Client: One leucine on a helix of my target, ribosome-binding factor A from the Parcubacteria group, is ringed by side chains from my 77-residue minibinder.

The target is: MKTTKAEKMREAIRHAAAEFMAEASNRTSLVTVTNVHLAKRGDSATVLITVFPDDKEKEALEFASRQGGALRDFISKRISLQRVPYISFALDVGEKNRQKLDELSNS

The starting binder is: SEEEIEELREYIEKAFELAKRYADSGDYEKALPYLDALIEVLKSELAYAGDDPETREVLRRFLDYAEDLWQRARQSQ

The predicted pose of the binder on its target:
Amino acid sequence: MKTTKAEKMREAIRHAAAEFMAEASNRTSLVTVTNVHLAKRGDSATVLITVFPDDKEKEALEFASRQGGALRDFISKRISLQRVPYISFALDVGEKNRQKLDELSNS
Amino acid sequence: SEEEIEELREYIEKAFELAKRYADSGDYEKALPYLDALIEVLKSELAYAGDDPETREVLRRFLDYAEDLWQRARQSQ
Repeated sequence: MKTTKAEKMREAIRHAAAEFMAEASNRTSLVTVTNVHLAKRGDSATVLITVFPDDKEKEALEFASRQGGALRDFISKRISLQRVPYISFALDVGEKNRQKLDELSNS
Repeated sequence: SEEEIEELREYIEKAFELAKRYADSGDYEKALPYLDALIEVLKSELAYAGDDPETREVLRRFLDYAEDLWQRARQSQ
């Protein structure tokens, strides 16, 4: 299957976001970048994250959301993109629940 | 991608097999939280399915079935 231009941009953003969060985070919670959703026009991207433990989700999301500008700067310096989309963060509810399914299947 | 769609389908089908197993054995205490999580996975996949009507229709049917099974399990609890 051919990888589209949008798929290449999505993966580049995901990789840069993961690297950025790893460098920026050393708190009492584990934040993982699990996916990136590009808007249809490519002018914005939502970086999806999971947070462990669950009771740290609000704090971690607020922290990540404050880093949007810094992340765009990080991306622009490491990736040759003509236009860096606007970056927002959201919890990856789907991935969190996939993990729950796996846990429940193993008990 | 086609690979991603097939992996998702296999994952969802395995999850339904386990949910049905719990429900058929009358173990609704296990069935209900499992179905709750499955419904949220399906909702998330539908939200991010993009502009693919075949994929969206398949996910909608899985979601409808999961919600029906959840309702039946709740009524049996």

Consultant: That is the target's Leu101. Your binder's second helix lies along that target helix and reaches a neighbouring sheet. All structures and binding effects here are computed, not measured. Each design adds mutations to the template, the best binder so far.

Client: Binder Ala37 sits against the target's Asn97 and Leu101. Does A37V make this a weaker binder?

Consultant: Yes, far weaker in the prediction, with no reliable bound structure. Valine's two extra methyl groups probably lack room where the helices meet.

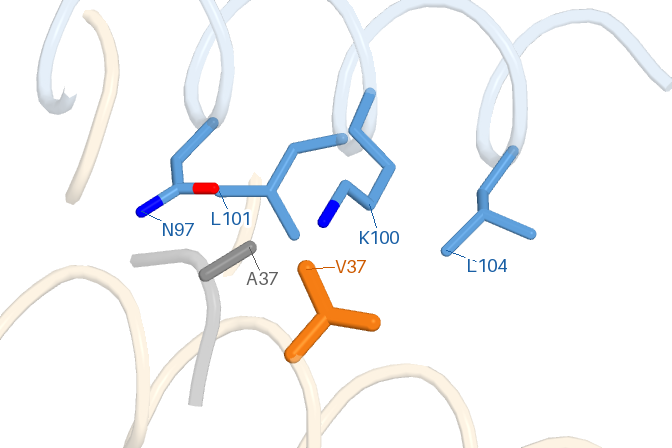
A37V near the target's Asn97 and Leu101, with the old side chain gray, the new one orange and target residues blue. Only one of the repeated predictions is pictured each time, with dashes for its possible hydrogen bonds; some don't hold up in repeat predictions, and the text doesn't count them.

Client: Would ordering Y11W/A37I/Y48F give me a better binder? Besides Ala37, it replaces Tyr11, which touches the target's Arg98 and Leu101, and Tyr48, which rests on its His37 and Leu48.

Consultant: No, a much worse one is predicted, and its placement is uncertain. Crowding at position 37 could suffice, but the three effects cannot be separated.

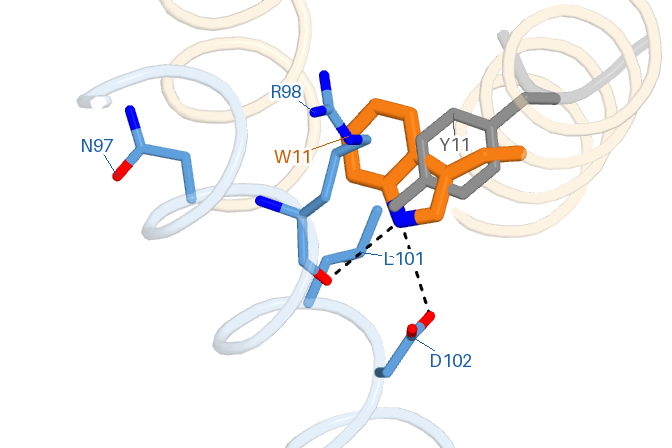
Y11W near the target's Asn97, Arg98, Leu101 and Asp102.

Client: Which way does A37V/V41S/Y48W shift affinity? Ala37 and Tyr48 sit as before, and Val41 contacts the target's Asn97 and Arg98.

Consultant: Sharply downward, by the prediction, with no dependable complex. A37V does that alone, so this says little about the other two.

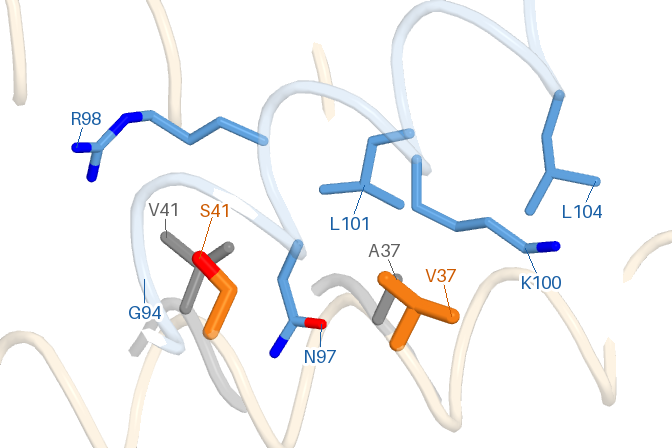
A37V/V41S near the target's Asn97, Arg98 and Leu101.

Client: Suppose I introduce only Y48W, where the tyrosine meets the target's His37 and Leu48. What happens?

Consultant: Predicted binding increases. Tryptophan keeps both contacts and adds the target's Thr46, so its broader ring probably covers more of the sheet. This becomes the template.

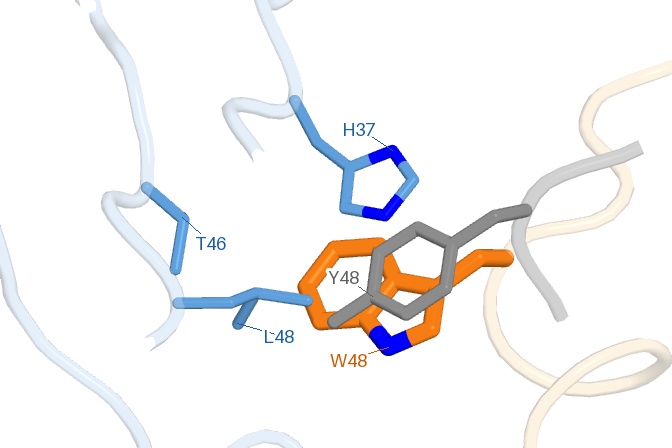
Y48W beside the target's His37, Thr46 and Leu48.

Client: Is it true that V41S alone, replacing the valine against the target's Asn97 and Arg98, leaves binding unaffected?

Consultant: No, it is expected to drop steeply, and no trustworthy arrangement emerges. Valine likely covers the carbon portions of those polar side chains, which a small, polar serine does poorly.

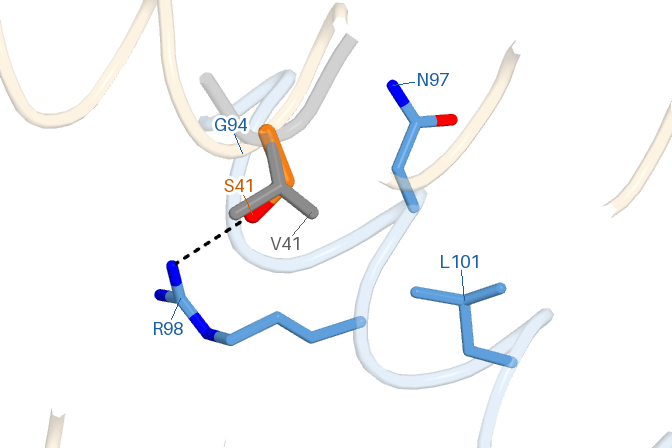
V41S near the target's Gly94, Asn97, Arg98 and Leu101.

Client: Binder Leu38 leans on the target's Leu101. Does L38I weaken binding?

Consultant: Yes, the prediction is weaker. Isoleucine still touches Leu101. Binder Tyr34 gains a hydrogen bond to the target's Ser105, while binder Leu18 loses contact with that serine. Branching next to the backbone may disturb the fit.

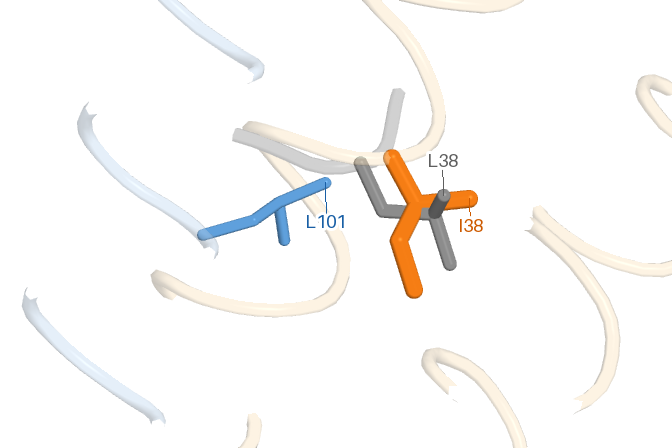
L38I beside the target's Leu101.

Client: Ser44 only grazes the target's Gly94. Would S44T give me a better binder?

Consultant: No, a far worse one is predicted, without a convincing bound structure. Glycine lets a partner come very close, so even one added methyl may be too much.

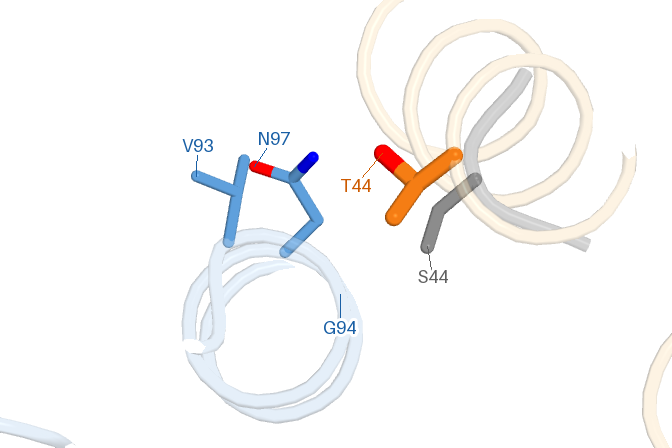
S44T near the target's Val93, Gly94 and Asn97.

Client: Predict the direction for A15V/L38F/W70R. Leu38 contacts the target's Leu101, while Ala15 and Trp70 have no consistent target contact.

Consultant: Upward; affinity likely rises, and this becomes the template. Val15 and Phe38 both touch Leu101, plausibly enclosing it better, while Arg70 stays off the interface. Binder Tyr11 loses contact with Leu101, Leu18 loses its packing on the target's Ser105, and Tyr22 its hydrogen bond to the backbone of the target's Leu104. No single mutation can take the credit from this design.

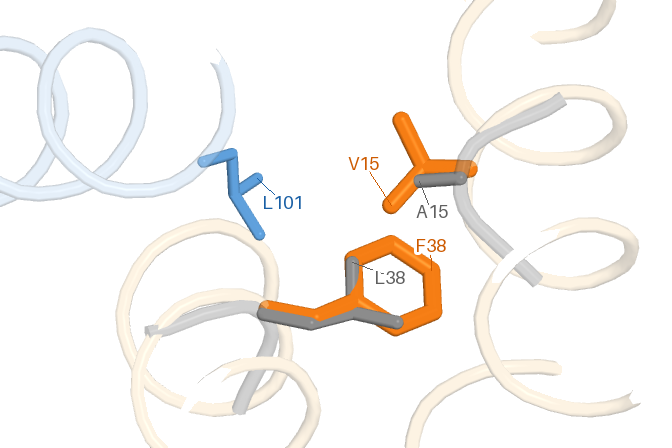
L38F and A15V beside the target's Leu101.

Client: Tyr34 lies over the target's Leu101 and Leu104. What happens with Y34H?

Consultant: Modelled binding decreases. Histidine touches both leucines too, but its smaller, more polar ring is probably a poorer cover for them.

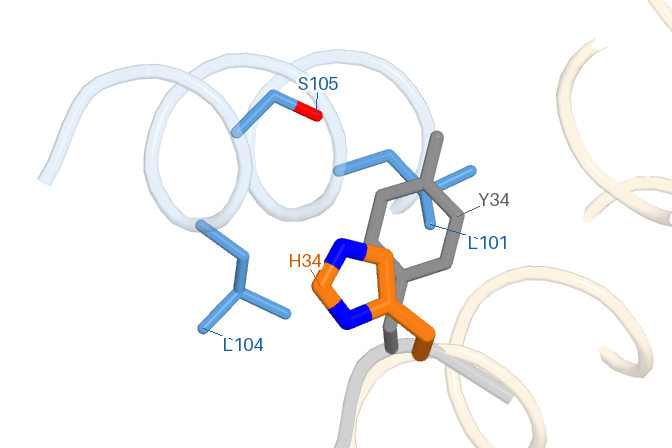
Y34H near the target's Leu101, Leu104 and Ser105.

Client: Would F38E/S44A/D51E leave binding unaffected? On the target, Phe38 meets Leu101, Ser44 brushes Gly94, and Lys40 forms a salt bridge with my Asp51.

Consultant: No, a large drop is predicted, with no credible placement. Burying a charged glutamate against leucine is the likeliest cause, though that mutation is not isolated.

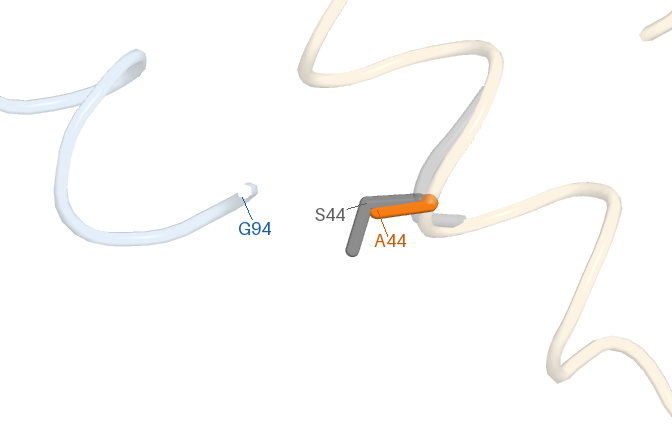
S44A near the target's Gly94, overlaid on the template's pose.

Client: Does D51E alone, changing the loop aspartate paired with the target's Lys40, weaken binding?

Consultant: No, predicted binding is about the same, and the template stays. Glutamate makes no lasting target contact, so the bridge seems to contribute little, as is common for exposed charge pairs. That points to F38E or S44A for the previous drop.

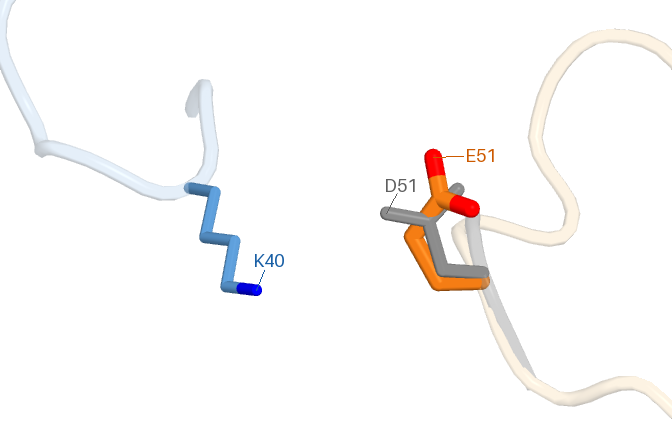
D51E near the target's Lys40.

Client: Would F38L, reverting the phenylalanine on the target's Leu101, give me a better binder?

Consultant: No, a worse one is expected. Leucine hardly reaches Leu101, and binder Tyr11 loses contact with the target's Arg98. So Phe38 helps in this template, probably by filling the space more completely.

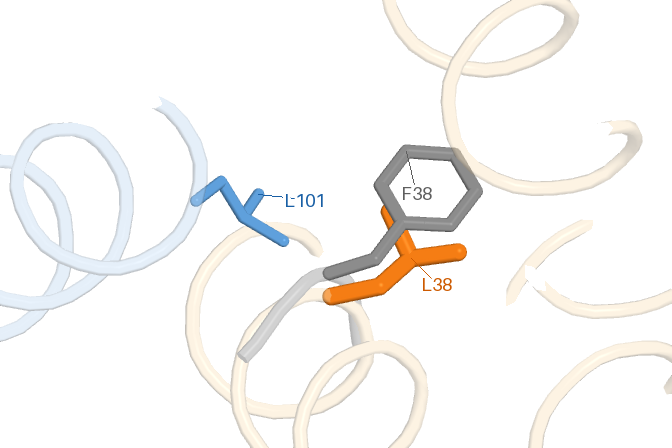
F38L beside the target's Leu101.

Client: Ala37 now nestles among the target's Asn97, Lys100 and Leu101. Which way does A37F move affinity?

Consultant: Downward; it likely drops a great deal, and the complex cannot be placed reliably. A ring presumably cannot fit where even valine seems too large.

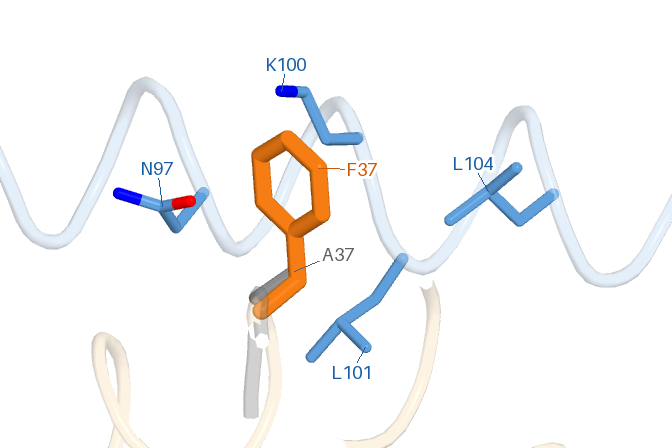
A37F near the target's Asn97, Lys100 and Leu101, overlaid on the template's pose.

Client: Suppose I introduce A37I, at that same alanine among the target's Asn97, Lys100 and Leu101.

Consultant: Computed binding decreases sharply, again without a dependable structure. All three larger hydrophobic residues fare badly here, suggesting that space is the limit.

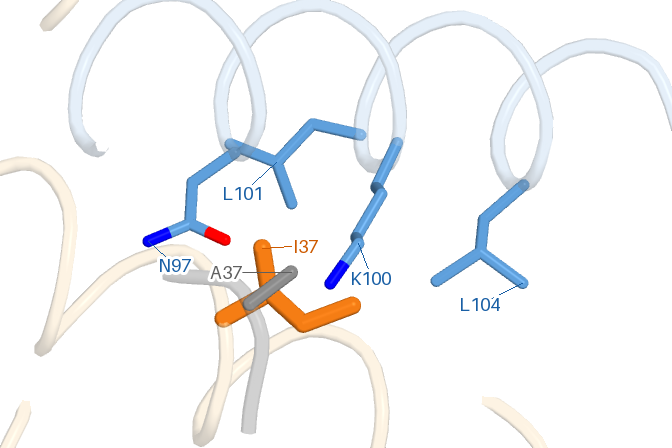
A37I near the target's Asn97, Lys100, Leu101 and Leu104.

Client: Is binding unaffected by L18F/E45P/W48Y? Leu18 skims the target's Ser105, Glu45 forms a salt bridge with its Arg98, and Trp48 covers its His37, Thr46 and Leu48.

Consultant: No, it is predicted to fall greatly, leaving the bound arrangement uncertain. Proline removes the charge and probably distorts the helix, and tyrosine already ranks below tryptophan at 48. Each mutation's share is unknown.

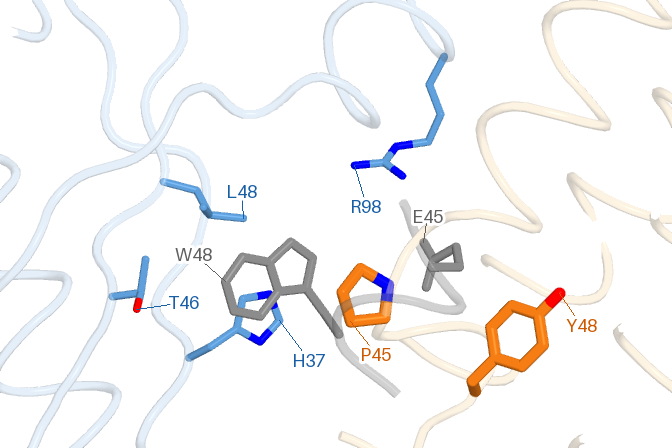
W48Y and E45P near the target's His37, Thr46, Leu48 and Arg98, overlaid on the template's pose.

Client: Ser25, Leu32 and Ala49 make no regular contact with the target. Does S25A/L32V/A49N weaken binding?

Consultant: No, predicted binding is essentially unchanged, so the template stays. Ala25 and Val32 remain off the interface, and Asn49 just brushes the target's His37. Binder Asp51 loses its bridge to the target's Lys40, again suggesting that pair is dispensable.

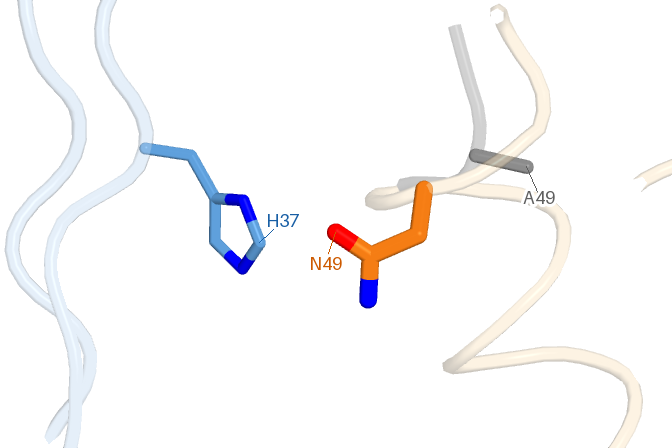
A49N near the target's His37.

Client: Which design is best overall?

Consultant: The one carrying A15V/L38F/Y48W/W70R. It has a confidently modelled interface and is predicted to bind far better than the start.

Its sequence is: SEEEIEELREYIEKVFELAKRYADSGDYEKALPYLDAFIEVLKSELAWAGDDPETREVLRRFLDYAEDLRQRARQSQ

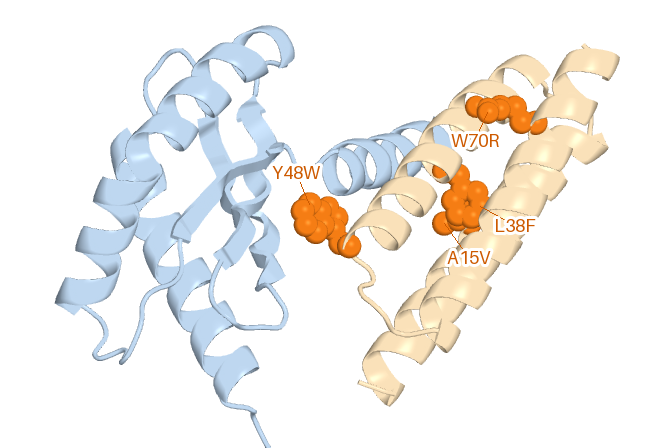
The whole final complex, with the target pale blue, the binder pale orange and side chains that differ from the start as orange spheres.

Client: What does this target want from a binder?

Consultant: The predictions favor a hydrophobic surround for the target's Leu101, with phenylalanine at binder position 38 and tyrosine rather than histidine at 34. Val15 joins them, though its own effect is not isolated. Over the target's sheet, they favor tryptophan at 48.

Where the helices meet, they favor small Ala37, nonpolar Val41 and serine over threonine at 44. Binder Glu45 and Tyr11 contact the target's Arg98 and are reasonable to keep, though neither is changed alone. The salt bridge from Asp51 appears optional. Avoid bulk at 37, serine at 41, isoleucine at 38 and, on less direct evidence, a charge facing the target's Leu101 or a proline in the binding helix.